# Shaping a minibinder against a folate pathway kinase

The target was 2-amino-4-hydroxy-6-hydroxymethyldihydropteridine diphosphokinase from Bacillota, an enzyme of folate biosynthesis. The binding site spanned a helix running through E16 to R27, neighboring strands, and loops that included S38 to L40. All structures and binding effects here were computed, with no experimental measurements.

Target sequence: MADYYIGLGANLGDRESLLAAAIREIRKIPGLTVSALSSLYETPPWGKTDQPVFYNAVVAVETQLPPERMLHLCLAVEAKLGRVRREKWGARTIDLDILWHRRDVHTAELQIPHPYLTERAFVLVPLCELSPQLPIKGKRASEWLSLLPDAEKIKK

Starting binder, 64 residues: KKFLWKYLVIFMSLGGADDDEMYDKLVDAGEKARDSNSSYEEAKKAFKKELKRLLDEYRRRRRQ

Computed backbone of the complex, before any changes:
């Protein structure tokens, strides 16, 4: 069980290289180790048929950094790698989400576990690859995943 | 597709969490192969060949 689990997603451009670059940026952070990396999964876009599929993965992170610092670091990685110029409304090429931490966080800026963690197969599938017994809101990650009917749509 | 990521996962499973140089080499090799070749199959073939050498080198260093 790691200190943090971080979800990564991209659906524009060279998605695989962009996610690998995000991992590189995370690994540069002093006092932080990326201890495990899930497989890369394809996730259909929500409600749109003409958009590229999402590539999703989860990374396990070991660090003493507090959650607020982790949030700012994730936002900085997104900003460094993102492109908002081509799209009009906050469009970006990569998402980093703090999914889970050893301690729950409930502030105005940050919710851990992530608010939709138990409802999103594209997060639970790669998370369960790394830590199927991870405790989330009174159930194991694998138990939450078993409740989602659309999990089979998430392909390696 | 996603063949770079497959080898990144393997690298991590071999205890590569603390070897930033090898991570960079794996990613750079993959990106170079894709940028230097006109087809997916050509890029995939070139990348797999180079990655195999890099991973074999990594395993040798870990045993010493």
């Amino acid at each position: 069980m790691a200190d943090y689990y971080i979800g990564l997603g991209a659906n524009l451009g060279d998605r695989e290289s962009l996610l690998a670059a995000a991992i590189r940026e995370i690994r540069k952070i002093p006092g932080l180790t990326v201890s495990a990396l899930s497989s890369l999964y394809e996730t259909p876009p929500w409600g749109k048929t003409d958009q590229p599929v999402f590539y999703n993965a989860v990374v396990a992170v070991e660090t003493q950094l507090p959650p607020e610092r982790m949030l700012h670091l994730c936002l900085a990685v997104e900003a460094k790698l993102g492109r908002v110029r081509r799209e009009k409304w906050g469009a970006r090429t990569i998402d980093l989400d703090i999914l889970w931490h050893r301690r729950d966080v409930h502030t105005a800026e940050l919710q851990i576990p992530h608010p939709y963690l138990t409802e999103r197969a594209f997060v639970l599938v790669p998370l369960c690859e790394l830590s199927p017994q991870l405790p989330i809101k009174g159930k194991r990650a694998s138990e939450w995943l078993s409740l989602l009917p659309d999990a089979e749509k998430i392909k390696k | 597709k996603k063949f770079l990521w497959k080898y990144l996962v393997i690298f991590m499973s071999l205890g590569g969490a603390d070897d930033d140089e090898m991570y960079d080499k794996l990613v750079d090799a993959g990106e170079k192969a894709r940028d230097s070749n006109s087809s997916y199959e050509e890029a995939k073939k070139a990348f797999k060949k180079e990655l195999k050498r890099l991973l074999d080198e990594y395993r040798r260093r870990r045993r010493q």

In the starting model, the binder's first helix set W5 among target L19, A20, L37, L40 and A57, while its second lay along the target helix. Each candidate was compared with the baseline, the best design up to that point. Mutations always refer to the binder, and target residues are marked as such.

## The two contact helices

L8F/D19R/E31R was expected to reduce affinity. F8 rested against target A20, but loop residue 19 lost its backbone hydrogen bond to target R27. On the second helix, R31 reached target W89 while bringing positive charge near target R24 and K88, a possible source of repulsion.

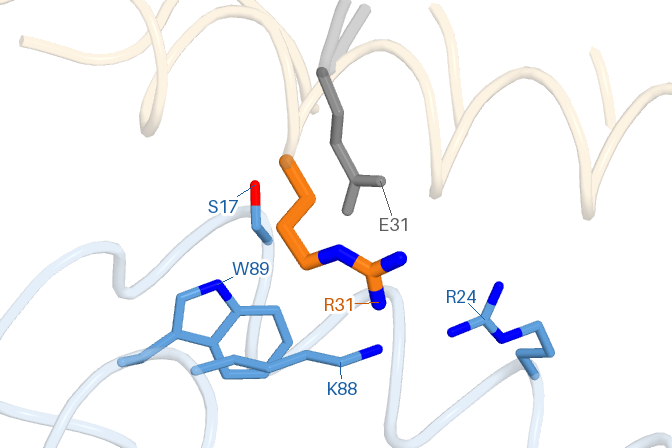
E31R near target S17, R24, K88 and W89, with the old side chain gray, the new one orange and target residues blue. Dashes in these pictures mark polar contacts in a single prediction; the description keeps to bonds found in a majority of the models.

K1I/K2Y/W5E was predicted to reduce affinity sharply, and no reliable bound structure emerged. K1 had only grazed the target, but K2 had formed a salt bridge with target E42, and W5 had filled a largely hydrophobic patch. Replacing that big ring with a carboxylate near target E16 was a likely problem, though the three mutations could not be separated.

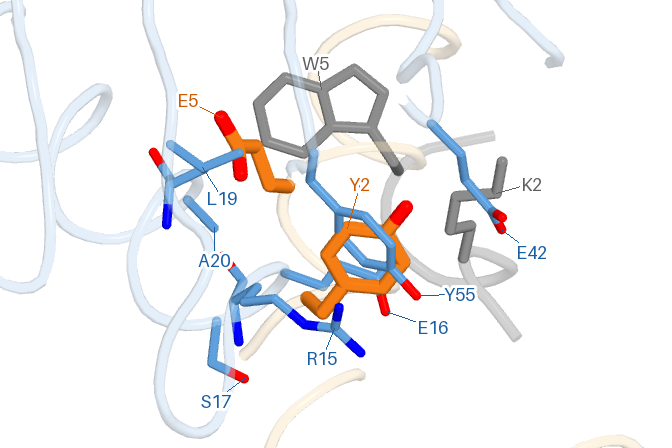
W5E and K2Y laid onto the earlier pose, near target E16, L19, A20, E42 and Y55.

For V9A/E31K, expected affinity fell, and the binder's placement became uncertain. V9, on the first helix, had leaned on target L37, which alanine would reach less easily. K31 again put a positive charge where arginine had approached basic target residues.

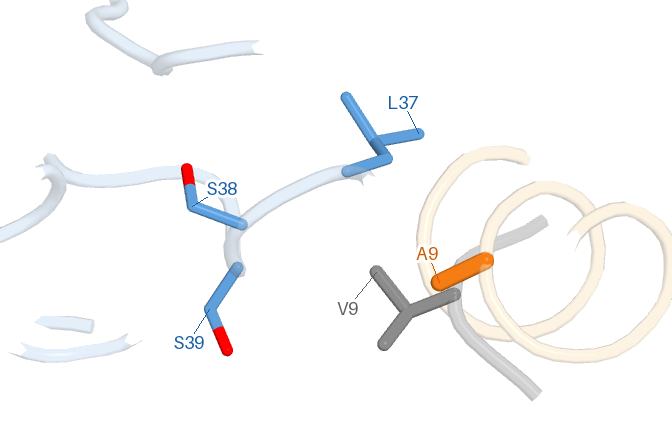
V9A beside target L37, S38 and S39.

V9A/D24W/D28L brought a large drop in expected affinity, also without a dependable pose. Besides shortening residue 9, it removed two second-helix aspartates that had paired with target R24. Neither hydrophobic replacement could form a salt bridge.

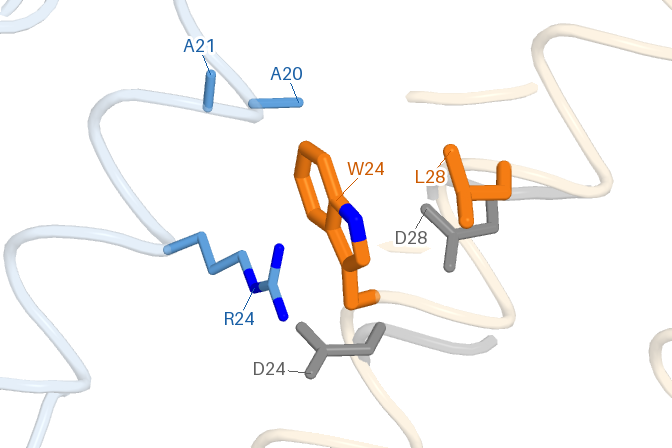
D24W and D28L near target A20, A21 and R24.

M12E/E31I/R34K was expected to enhance affinity greatly. M12, on the first helix, had made only glancing contacts, whereas E12 formed a salt bridge with target R27 and lay against target V34 and L37. I31 settled onto target S17, which glutamate had hardly reached. K34 kept arginine's links to target D14 and S17 and added a salt bridge to target E16.

Better charge pairing at both ends of the target helix plausibly helped, although no single mutation could take the credit. All three entered the baseline.

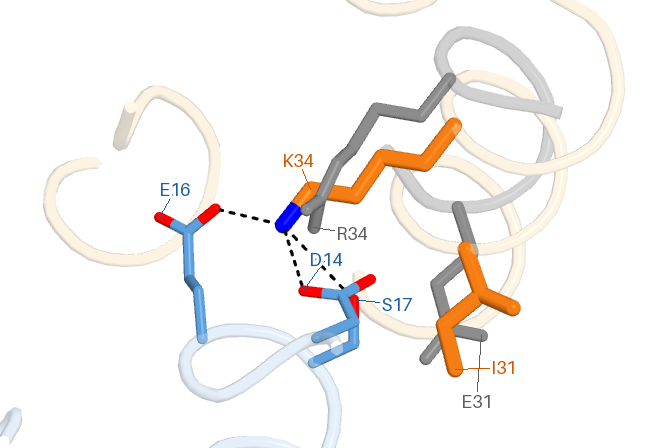
R34K and E31I beside target D14, E16 and S17.

## The loops and their neighbors

F3L/D19S lowered predicted affinity. Residue 3, in the N-terminal loop, kept its backbone hydrogen bond to target E16, and S19 made one to target R27. W5 lost a contact with target I23, but the contacts offered little else to explain the decline.

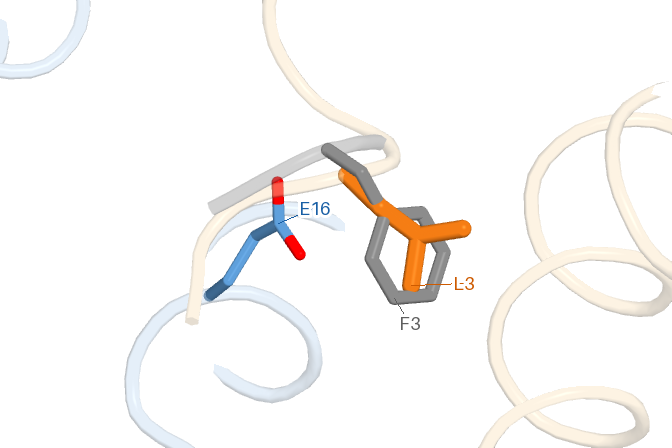
F3L beside target E16.

A17H/Y23W/D24E was also expected to reduce affinity. H17 remained peripheral, and E24 lay against target R24 as aspartate had. On the second helix, W23 kept touching target I23 and R27 but lost tyrosine's contact with target R24 and its hydrogen bond to the target A20 backbone. The larger ring may have fitted less well.

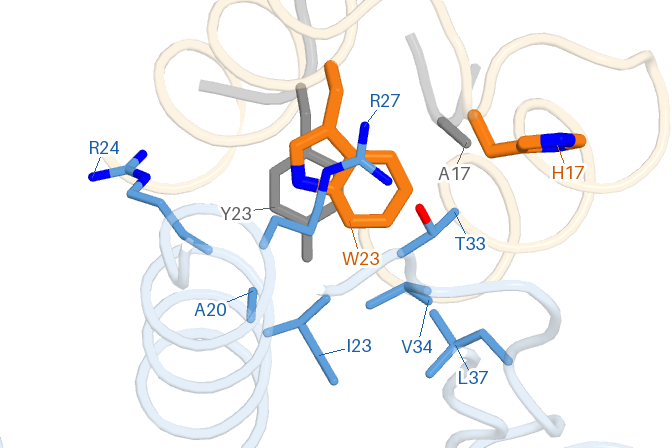
Y23W and A17H near target A20, I23, R24, R27 and V34.

With G16A/A17Y/Y23F, expected affinity was essentially unchanged, so the baseline stayed. A16 lost glycine's backbone hydrogen bond to target R27, while Y17 gained one and rested against that arginine. F23 kept tyrosine's packing without its hydrogen bond, suggesting that the hydroxyl was dispensable here or that the loop compensated.

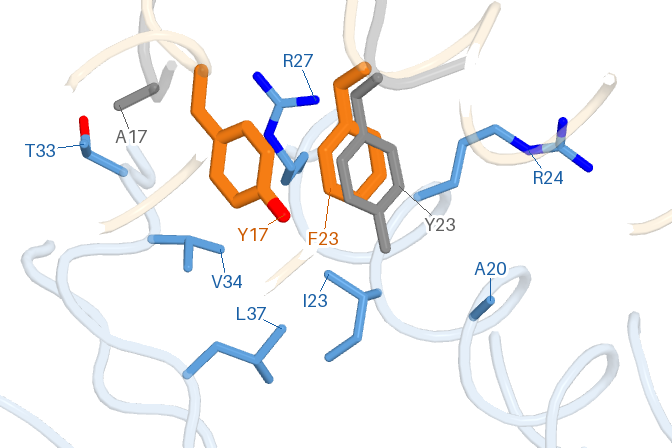
Y23F and A17Y near target A20, I23, R24 and R27.

L4D/L8K was expected to reduce affinity severely, leaving no trustworthy pose. These first-helix leucines had covered target E16 and A20. Aspartate would face a like charge, and lysine a small nonpolar surface, so either could have been costly.

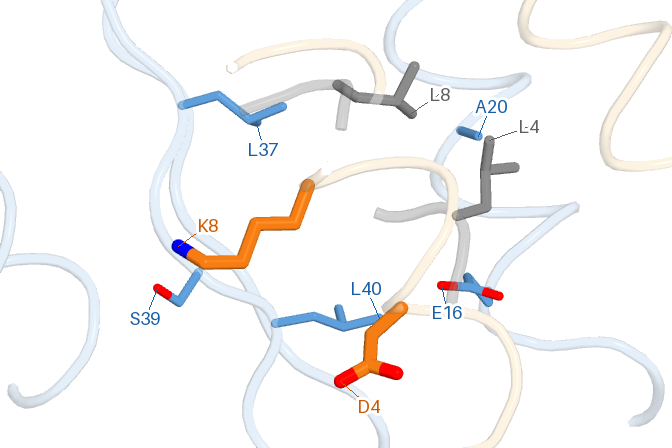
L8K and L4D laid onto the earlier pose, near target E16, A20 and L37.

Predicted affinity fell steeply with F3D/G16W. D3 lost the backbone hydrogen bond to target E16, perhaps because the two acids repelled each other. W16 gave up glycine's bond to target R27 and found no stable contact in return. Binder Y23 also lost its hydrogen bond to target A20.

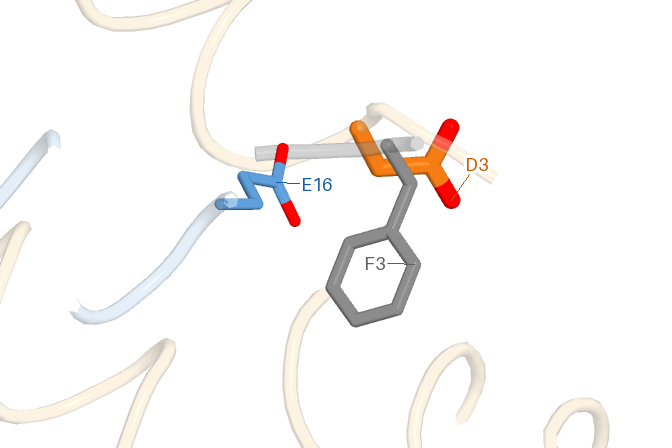
F3D beside target E16.

## Along the target helix

D20W/K34H carried a large expected loss of affinity. At the start of the second helix, W20 only brushed target R27, where aspartate had formed a salt bridge. Farther along, H34 kept a hydrogen bond to target E16 but lost both salt bridges and the bond to target S17. Shorter and mostly neutral, histidine seemed a poor substitute for lysine.

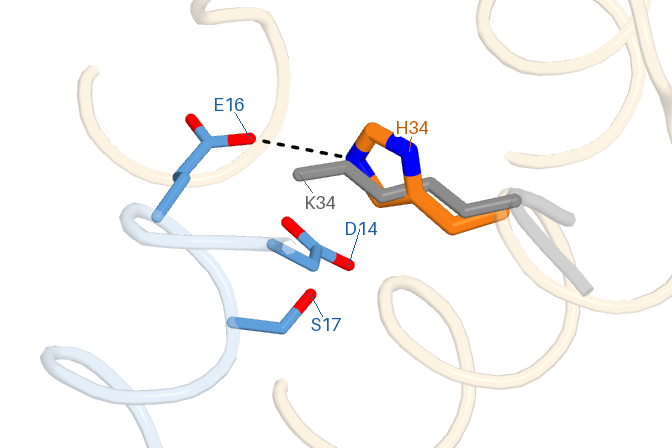
K34H among target D14, E16 and S17.

D20N/Y58F was expected to enhance affinity. N20 traded the salt bridge for hydrogen bonds to both the side chain and backbone of target R27, and also packed against it. Unlike a carboxylate, an amide can donate as well as accept hydrogen bonds. Residue 58, on the third helix, had no lasting target contact in either form, making N20 the likelier but unproven contributor. Both mutations joined the baseline.

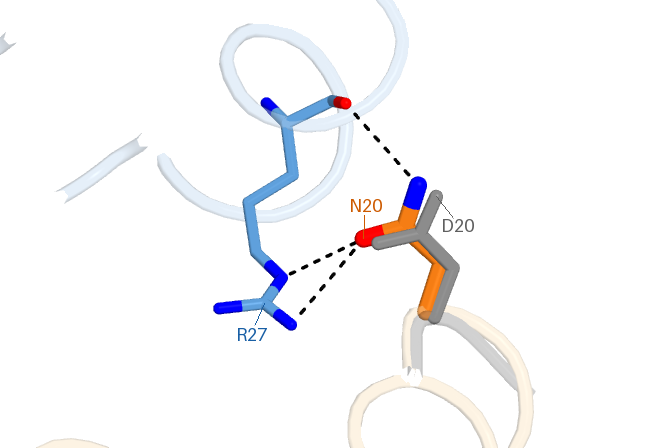
D20N beside target R27.

W5Y/V27L left predicted affinity about level and was not kept. Y5 preserved the hydrogen bonds to target E16 and S38 but no longer reached target L19, A20, L37 or A57. On the second helix, L27 extended valine's contact with target A20 to target A21 and R24, possibly offsetting the smaller ring.

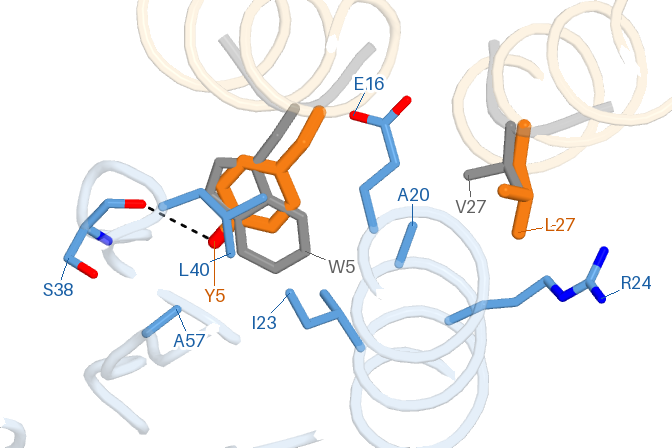
W5Y and V27L near target E16, A20, I23, R24, S38 and L40.

Y23V/K34H was expected to reduce affinity substantially. V23 touched only target R27, giving up the ring's contacts with target A20, I23 and R24. H34 again lacked lysine's salt bridges, so two separate parts of the interface were thinned at once.

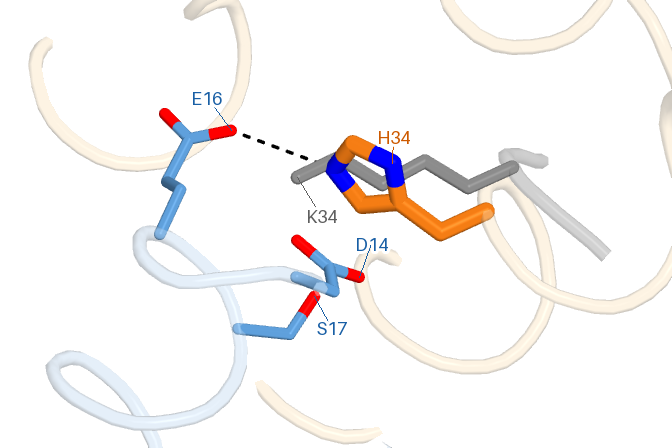
K34H near target D14, E16 and S17.

Expected affinity also dropped heavily for D24Q/K34W, whose bound structure could not be modelled with confidence. Q24 removed a negative charge beside target R24, while W34 put a bulky neutral ring where lysine had bridged target D14 and E16.

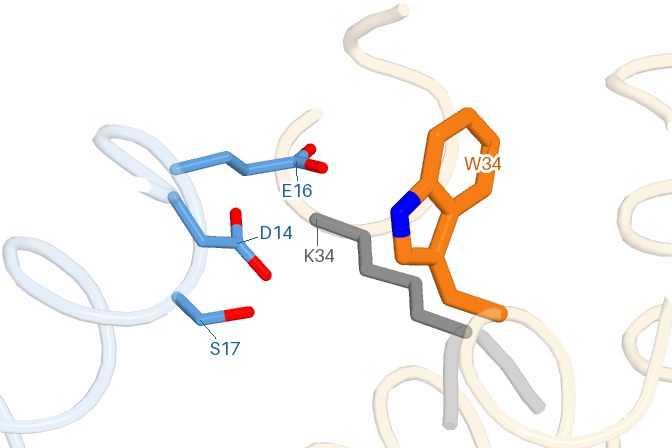
K34W near target D14, E16 and S17.

## The rim of the interface

K1R/D18Y/R62L reduced predicted affinity. R1 stayed marginal, and L62, on the third helix, stayed clear of the target. Y18 gained a contact with target R27, but its loop neighbors G16 and D19 lost their backbone hydrogen bonds to that residue, so the ring may have disturbed the loop. Binder K34 also lost its bond to target S17.

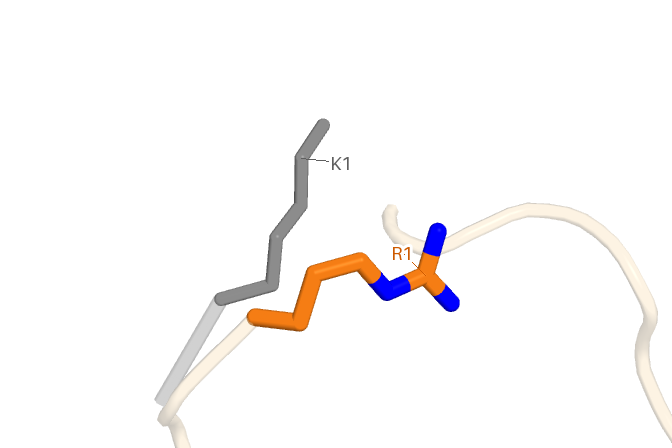
K1R, with no target residue close enough to be drawn.

Y23F/D24L was likewise expected to reduce affinity. F23 lost the hydrogen bond to target A20 and, this time, the contact with target R24. L24 lay against target R24 and K28 with no charge to complement them. Since F23 had been tolerated in another combination, leucine or the pairing was the more plausible cause.

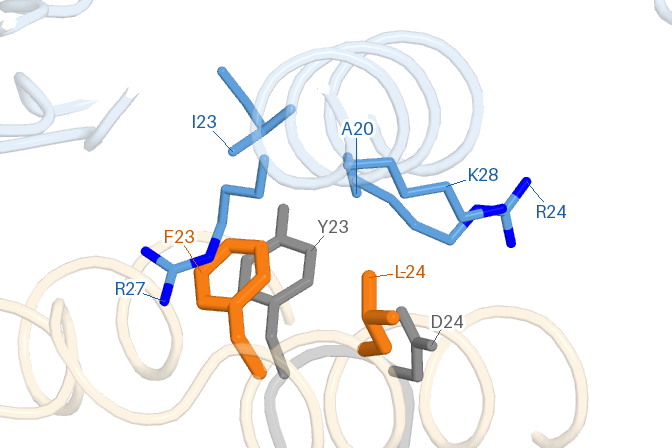
Y23F and D24L near target A20, I23, R24, R27 and K28.

V27F/I31Y produced a major fall in expected affinity. F27 touched target A20, A21 and R24, as leucine had, while Y31 left target S17 for target W89. Binder D24 lost its contact with target R24. Two large rings may have crowded this face of the helix.

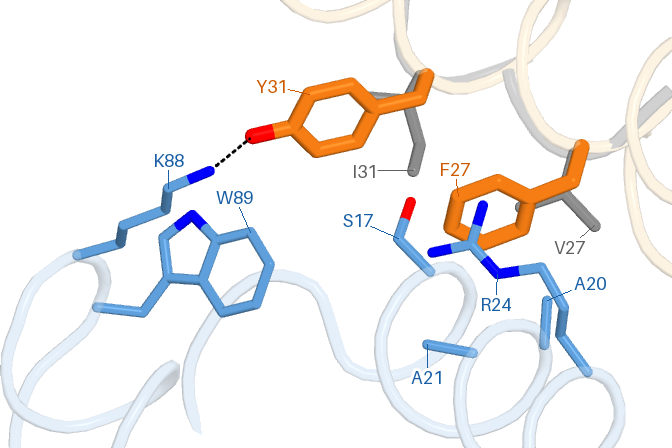
V27F and I31Y near target S17, A20, A21, R24 and W89.

With V9L/D28Y, affinity was expected to decline. L9 reached beyond target L37 to target S38 and S39, but W5 lost contact with target I23. Y28 surrendered the salt bridge to target R24 without making a stable new contact, which may have outweighed leucine's extra reach.

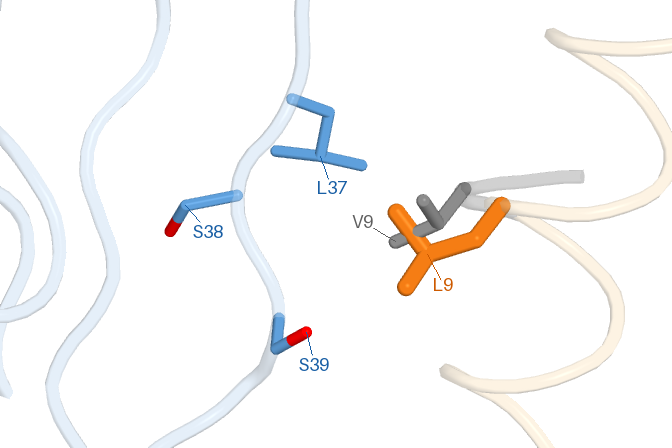
V9L beside target L37, S38 and S39.

## What the target wanted

The best design carried M12E/D20N/E31I/R34K/Y58F. Its interface was modelled with confidence, and its expected affinity was far above that of the starting binder.

Final sequence: KKFLWKYLVIFESLGGADDNEMYDKLVDAGIKAKDSNSSYEEAKKAFKKELKRLLDEFRRRRRQ

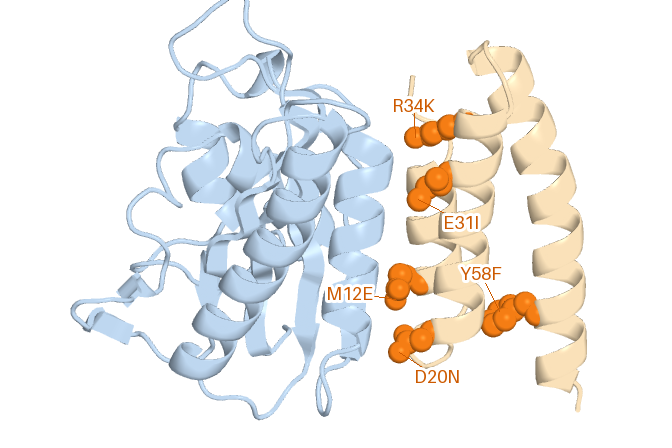
The final complex, with the target pale blue, the binder pale orange and side chains that differ from the start as orange spheres.

Because mutations came in groups, the preferences at individual positions remained inferences. The predictions favored a hydrophobic first helix, with a large aromatic at binder position 5 and aliphatic L4, L8 and V9 around it. On the second helix, they favored a tyrosine-sized ring at 23 and modest aliphatic side chains at 27 and 31.

Around this core, the favored polar groups complemented the target. Binder K2 faced target E42, and binder K34 bridged target D14 and E16. Binder D24 and D28 sat by target R24, while binder E12, N20 and the connecting loop's backbone held target R27.

The predictions argued against acids at binder positions 3 to 5, positive charge at 8 or 31, and bulky rings at 16, 20 or paired at 27 and 31. They also disfavored giving up the charge at 24, 28 or 34, even when the candidate gained contacts elsewhere.